Designing an antibody against a halobacterial output domain

Target, a Halobacterial output domain-containing protein from Halobacteria: MTLHTTHRSSPVVPRIIELIAEADGVDPTSMTPPLADVVDPDALNELIEHGTDDADRTFEVRFSYRGYEVVVTDDGDVSLE

Starting antibody Fv, numbered sequentially along each chain: VH: EVQLQESGPGLVKPSQSLSLTCTVTGYSITRRSDWNWLRQLPGNKLEWMGYIDSDGDTYYNPSLKRRISITRDTSKNQFFLQLNSVTTEDTATYYCAREGGIVIPGMDYWGQGTSVTVSS VL: DIQMTQTTSSLSASLGDRVTISCRASQDVSYFLNWYQQKPDGTVKLLIYYASNLYSGVPSRFSGSGSGTDYSLTISNLDQDDIATYFCQQSYNDVLTFGGGTKLEIK

Predicted structure:
Amino acid sequence: MTLHTTHRSSPVVPRIIELIAEADGVDPTSMTPPLADVVDPDALNELIEHGTDDADRTFEVRFSYRGYEVVVTDDGDVSLE
Amino acid sequence: EVQLQESGPGLVKPSQSLSLTCTVTGYSITRRSDWNWLRQLPGNKLEWMGYIDSDGDTYYNPSLKRRISITRDTSKNQFFLQLNSVTTEDTATYYCAREGGIVIPGMDYWGQGTSVTVSS
Amino acid sequence: DIQMTQTTSSLSASLGDRVTISCRASQDVSYFLNWYQQKPDGTVKLLIYYASNLYSGVPSRFSGSGSGTDYSLTISNLDQDDIATYFCQQSYNDVLTFGGGTKLEIK
């Protein structure tokens, strides 16, 4: 049996949107406010990329969106608290 | 600012290999991004050809079978396309592009494109 | 492969108009749908990613919508700079595929 797998990473912005849309039971394309009003995706990318310059350290980015605390780790994992 | 620039011969004879260089400035190709080659065939047909990732692993469009090779030189911050056994059907404008970070899907920086004609 | 279809190959509109460009995927792409602008000189720019998210620096008169297999790009208040060909592209699976493009002309 051949399993179909993708070699692409799961990008952070779609993951945030998917998690919150599912948690709130809403359409991902009509969520308000837009995520970009809360966190600049380019700034988030810059923080993740610079935060991994020290191979011995891990870090995370935290921000509030739609009543959730969004946590993004330096390996690109996303969770809600 | 990230910039990509394609270079290479504009004319290649059938049965030979097509070789192109993408020179990247403003961002290290060893950072977390996927470094893509694409081409635009006649009739506006955009085709994704493959990419090399930040670790140097390569992934190719099955339609190009085993004719394609993507490599890199991290000391020059360049990645390369080689397409073997070309025919006139490989005549296209070739692009290199960065797939944008670990944050968003999509190719956020493109080279200007380079025209390649395969002709006797 | 996931086939992407833009049934309208060219479109003519007036300055200030609102136009909608359609894109259909041969299977559900779960919002993994991007839009690109290709200017006449061949320059390509990302406009919209993940169906409805505006890329940095793109004017807010561009918007994206849709779900499943059916997606749209809307351009409001058309400007001379909008003369271009617009492509949809799915990133749902490993083999990225593009629509055939919709050329926008301003009359």

All structures here are computed, and the binding outcomes are predictions drawn from them rather than measurements.

What comes of tryptophan in place of light Tyr31 and leucine in place of light Asn53?

Prediction: The calculation disfavors this design. Tryptophan rests on target Pro28 and Thr29 just as tyrosine did, and leucine only grazes Val13 and Ile17, so the greasier side chains seem to add little. The starting design remains the current lead.

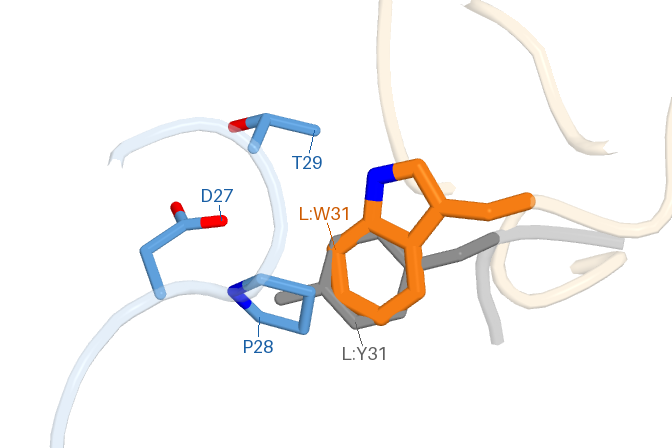
Tryptophan in place of light Tyr31 near target Asp27, Pro28 and Thr29, with the old side chain gray, the new one orange and the target blue. The close-ups each come from a single predicted structure, whose polar contacts are dashed; only those that persist from model to model count as bonds in the text.

How about serine in place of light Tyr49 and methionine in place of light Leu96?

Prediction: The design is predicted to bind worse. Methionine keeps leucine's contact with target Arg8, but the small serine gives up the ring's hold on Val13. Heavy Asp108 also ends up near target Asp42, where like charges may repel.

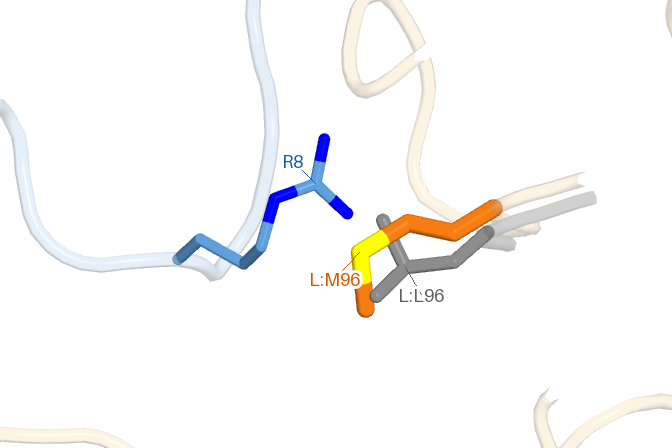
Methionine in place of light Leu96, beside target Arg8.

What happens with threonine in place of heavy Gly101 and aspartate in place of heavy Pro105?

Prediction: This design is predicted to bind far better and becomes the current lead. Threonine settles against target Asn45, which glycine hardly reached, while aspartate keeps proline's contact with Pro11 but leaves Pro14. Heavy Tyr27 gains a hydrogen bond to target Asn45, and heavy Arg31 and Arg32 form salt bridges with target Glu46 and Glu49, though the bridge to Asp53 goes. Together, these CDR-H3 mutations may seat the heavy chain better against the acidic helix.

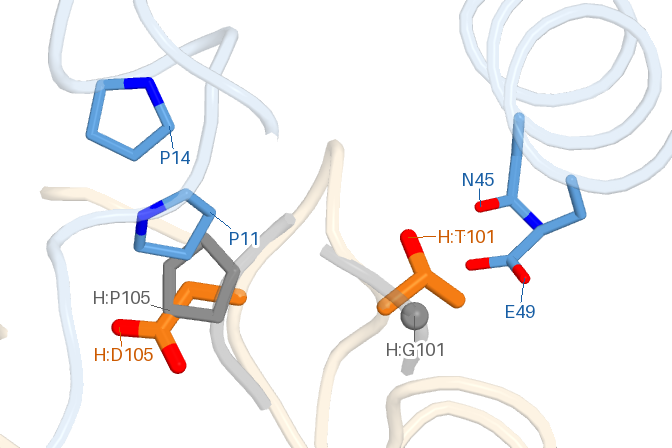
Threonine in place of heavy Gly101 and aspartate in place of heavy Pro105, with target Pro11, Pro14, Asn45 and Glu49.

With those carried forward, what about tryptophan in place of light Tyr31, arginine in place of light Tyr92 and glycine in place of light Asp94?

Prediction: The combination is strongly disfavored, and the antibody shifts position. Tyr92 lay along target Thr2, Leu3 and His4, and Asp94 touched Thr6 and hydrogen-bonded to His7. Neither replacement keeps a steady contact. Tryptophan still covers target Pro28 and Thr29, so the likelier cost is releasing the target's N-terminal tail.

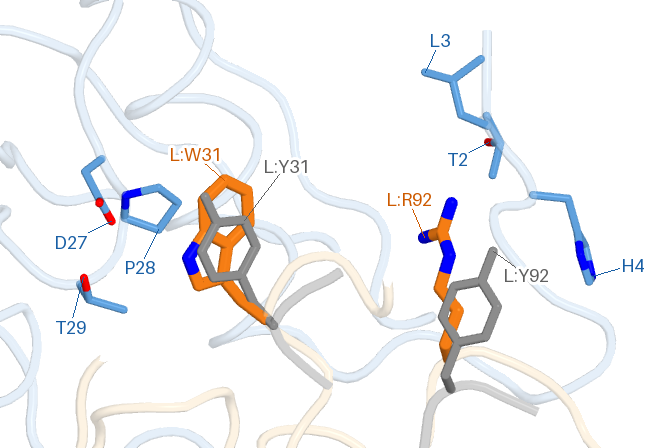
Tryptophan in place of light Tyr31 and arginine in place of light Tyr92, with target residues 2–4 and 27–29.

What follows from leucine in place of heavy Ile102 and valine in place of heavy Ile104?

Prediction: Binding is expected to be far worse, with no reliable placement of the antibody. Ile102 paired its backbone with target Val12 and nestled against Ile48, Asp75 and Gly76, whereas Ile104 only skimmed the surface. Leucine branches farther from the backbone, which may spoil that fit.

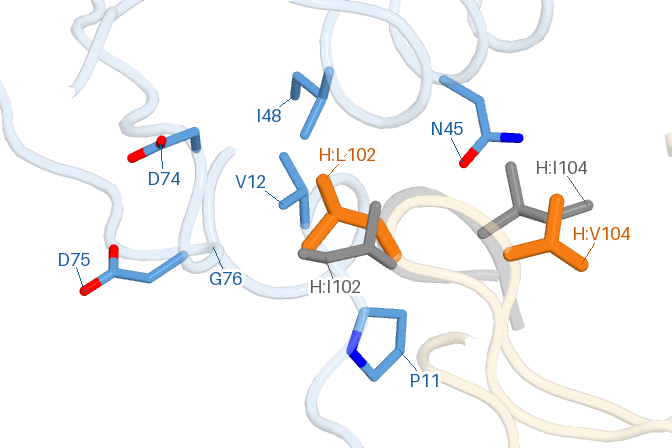
Leucine in place of heavy Ile102 and valine in place of heavy Ile104, with target residues including Val12, Ile48, Asp75 and Gly76.

How do phenylalanine in place of heavy Tyr59 and glutamate in place of heavy Asp105 fare?

Prediction: They are predicted to be very harmful, leaving the binding mode uncertain. Tyr59 leaned on target His7, and Asp105 on Pro11. One loses a hydroxyl and the other grows by a carbon, but the contacts do not explain so large a drop.

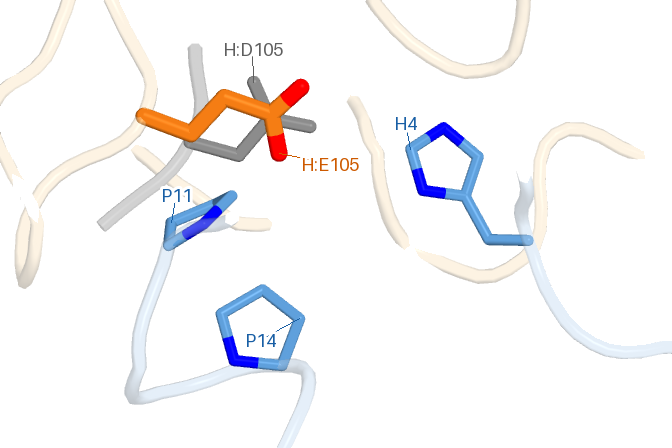
Glutamate in place of heavy Asp105, with target His4, Pro11 and Pro14.

What about aspartate in place of heavy Glu99 and leucine in place of heavy Ile102?

Prediction: The calculation strongly disfavors the pair. The shorter acid keeps the salt bridge to target Arg8, and heavy Asp105 joins in. Leucine retains Val12 and Ile48 but loses Asp75 and Gly76, while heavy Arg32 loses its bridge to target Glu49. Suspicion again falls on leucine's shape.

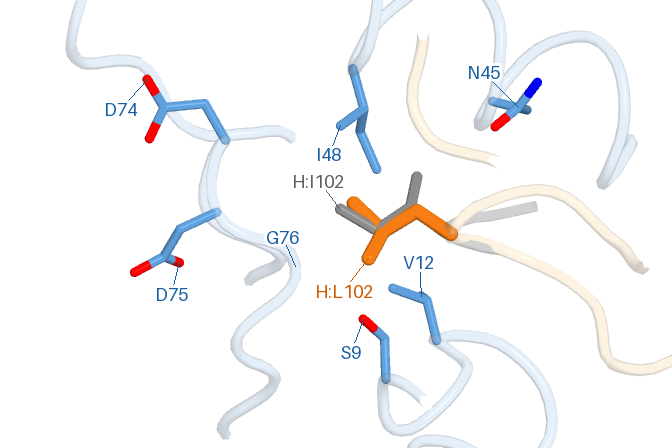
Leucine in place of heavy Ile102, with target residues including Val12, Ile48, Asp75 and Gly76.

What is the effect of histidine in place of light Phe32 and isoleucine in place of light Tyr50?

Prediction: Modelled binding is far worse, and no dependable arrangement emerges. Phe32 merely brushed target Ser10, but Tyr50 covered Pro14 and Ile17. Flat aromatic rings stack well on proline, which a branched isoleucine may be unable to imitate.

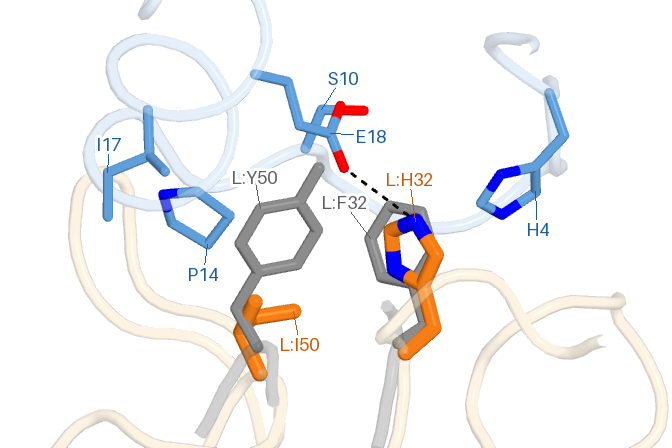
Histidine in place of light Phe32 and isoleucine in place of light Tyr50, with target residues including Ser10, Pro14 and Ile17.

And glycine in place of heavy Arg31 with asparagine in place of light Tyr50?

Prediction: This design is heavily disfavored, with its position on the target unresolved. Glycine cannot supply arginine's salt bridge to target Glu46 or its contact with Glu49, and small, polar asparagine is an unlikely cover for Pro14 and Ile17. Either loss could be responsible.

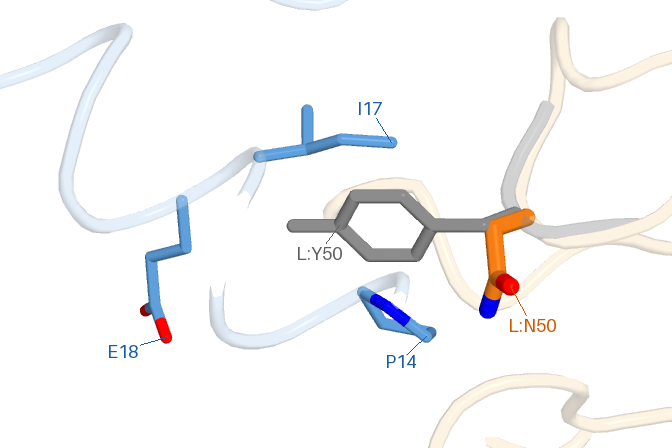
Asparagine in place of light Tyr50, laid onto the current lead's pose, with target Pro14, Ile17 and Glu18.

What results from phenylalanine in place of heavy Tyr59, phenylalanine in place of light Asn53 and isoleucine in place of light Leu96?

Prediction: Far worse binding is expected, and the complex cannot be placed with confidence. Asn53 had only faint contact with target Val13 and Ile17, as did Leu96 with Arg8. Removing the hydroxyl from Tyr59, beside target His7, has now featured in two steep drops, though never alone.

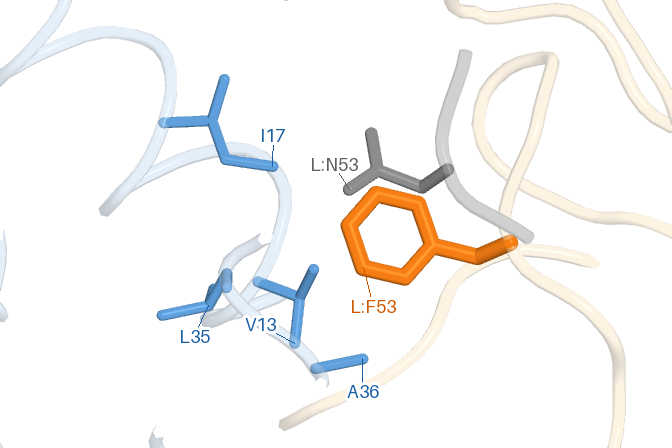
Phenylalanine in place of light Asn53, with target Val13, Ile17, Leu35 and Ala36.

How about glutamate in place of heavy Tyr51, arginine in place of light Tyr50 and leucine in place of light Ser52?

Prediction: The set is predicted to be very harmful and yields no trustworthy pose. Tyr51 hydrogen-bonded to target His7, Tyr50 lay over Pro14 and Ile17, and Ser52 touched Thr29. Trading both rings for flexible, charged side chains plausibly undoes their fit.

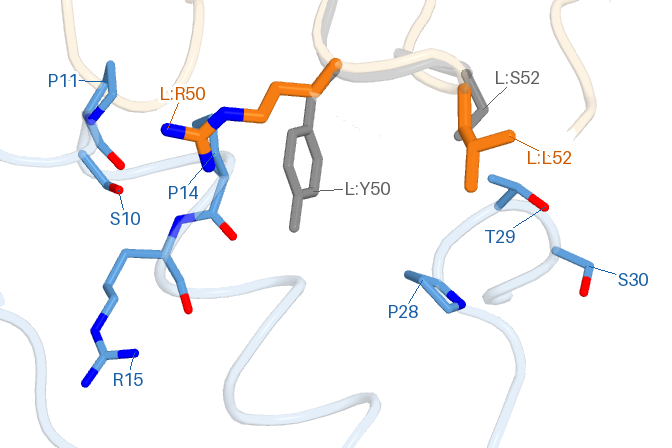
Arginine in place of light Tyr50 and leucine in place of light Ser52, laid onto the current lead's pose, with target residues including Pro14 and Thr29.

What happens with lysine in place of heavy Arg31 and leucine in place of heavy Tyr59?

Prediction: The design is predicted to bind worse. Lysine still touches target Glu49 but drops the salt bridge to Glu46, and leucine scarcely reaches His7. Heavy Arg32 and Asp34 also lose their bridges to target Glu49 and Arg8. Positive charge alone may not substitute for arginine's reach and forked tip.

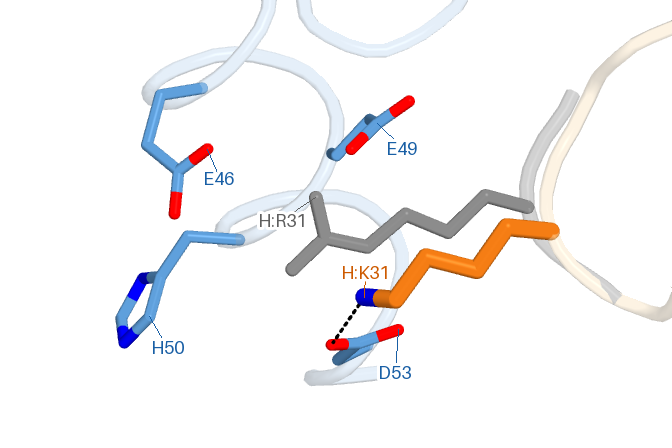
Lysine in place of heavy Arg31, with target Glu46, Glu49, His50 and Asp53.

What comes of glutamine in place of heavy Arg32 and tryptophan in place of light Tyr92?

Prediction: These mutations are strongly disfavored. Neutral glutamine loses the salt bridge to target Glu49 and the hydrogen bond to Asp74's backbone. Tryptophan keeps target Thr2 and His4 but lets go of Leu3. The missing arginine looks like the greater cost.

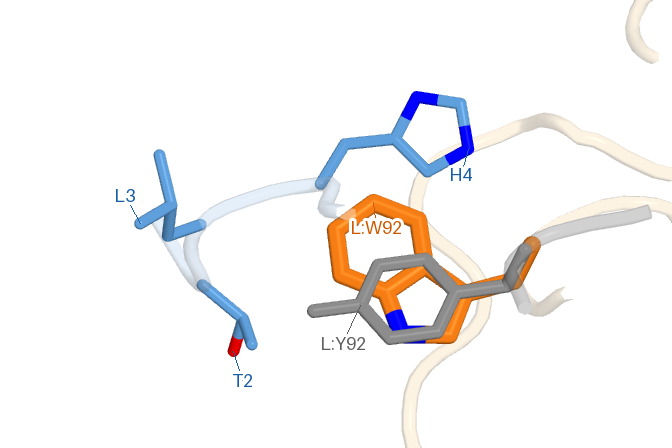
Tryptophan in place of light Tyr92, with target Thr2, Leu3 and His4.

What about aspartate in place of heavy Glu99 and alanine in place of light Ser52?

Prediction: The calculation favors this design, making it the current lead. Aspartate preserves the salt bridge to target Arg8 and alanine the contact with Thr29, so the contacts leave the gain unexplained. Aspartate's presence here does strengthen the case against leucine at heavy 102 in their earlier pairing.

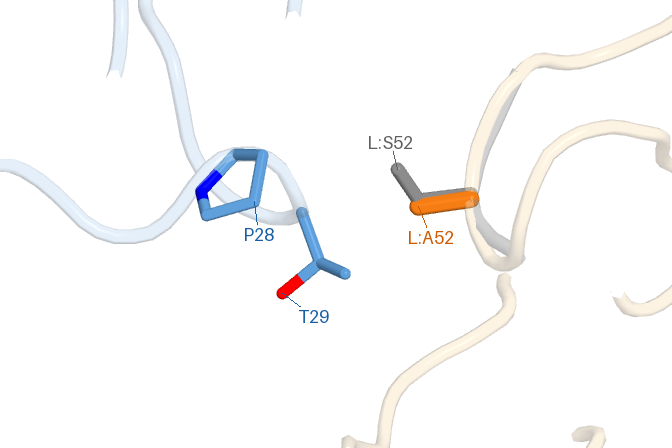
Alanine in place of light Ser52, with target Pro28 and Thr29.

Building on that, how do tryptophan in place of light Phe32, valine in place of light Leu33 and glutamine in place of light Asn53 fare?

Prediction: The design is predicted to bind better, and all three are kept. Phenylalanine touched target His4, whereas the broader tryptophan spreads over Ser10, Pro11 and Pro14. Glutamine, longer than asparagine, firms up the contact with Val13 and Ile17. Position 33 makes no lasting target contact either way. Fuller coverage of this patch probably helps, though no mutation is tested alone.

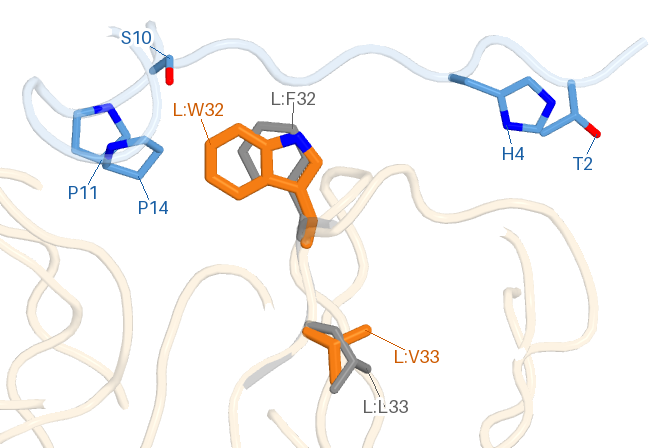
Tryptophan in place of light Phe32 and valine in place of light Leu33, with target Thr2, His4, Ser10, Pro11 and Pro14.

This is the best design overall, predicted to bind far better than the starting one: VH: EVQLQESGPGLVKPSQSLSLTCTVTGYSITRRSDWNWLRQLPGNKLEWMGYIDSDGDTYYNPSLKRRISITRDTSKNQFFLQLNSVTTEDTATYYCARDGTIVIDGMDYWGQGTSVTVSS VL: DIQMTQTTSSLSASLGDRVTISCRASQDVSYWVNWYQQKPDGTVKLLIYYAAQLYSGVPSRFSGSGSGTDYSLTISNLDQDDIATYFCQQSYNDVLTFGGGTKLEIK

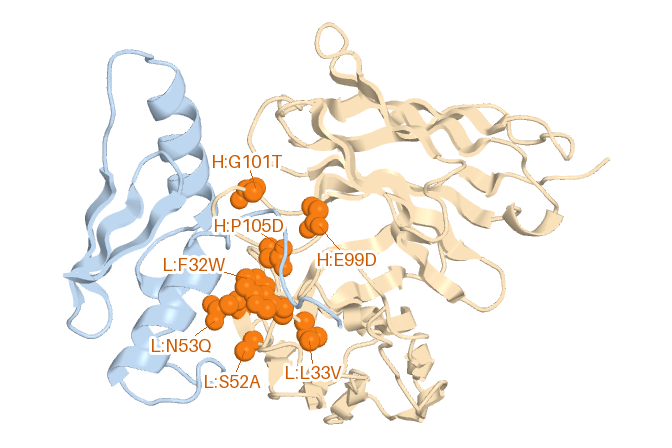
The final complex, with the target pale blue, the antibody pale orange and side chains that differ from the start as orange spheres.

The predictions favor a CDR-H3 whose backbone pairs with target Val12 and Val13 through heavy Ile102 and Val103, flanked by Thr101 and Asp105. Target Glu46 and Glu49 call for arginines at heavy 31 and 32, while target Arg8 suits aspartates at heavy 34, 99 and 105. The target's tail, from His4 to His7, is held by heavy Tyr51 and Tyr59 and light Tyr92 and Asp94.

Around target Pro14, the calculation prefers aromatic rings at light 32, 49 and 50, with glutamine at 53 alongside. Light Tyr31 and a small residue at light 52 meet target Thr29. Bearing in mind that mutations always came in groups, the predictions advise against replacing the contacting tyrosines or arginines, putting leucine at heavy 102 or glutamate at heavy 105, and placing leucine or phenylalanine at light 53.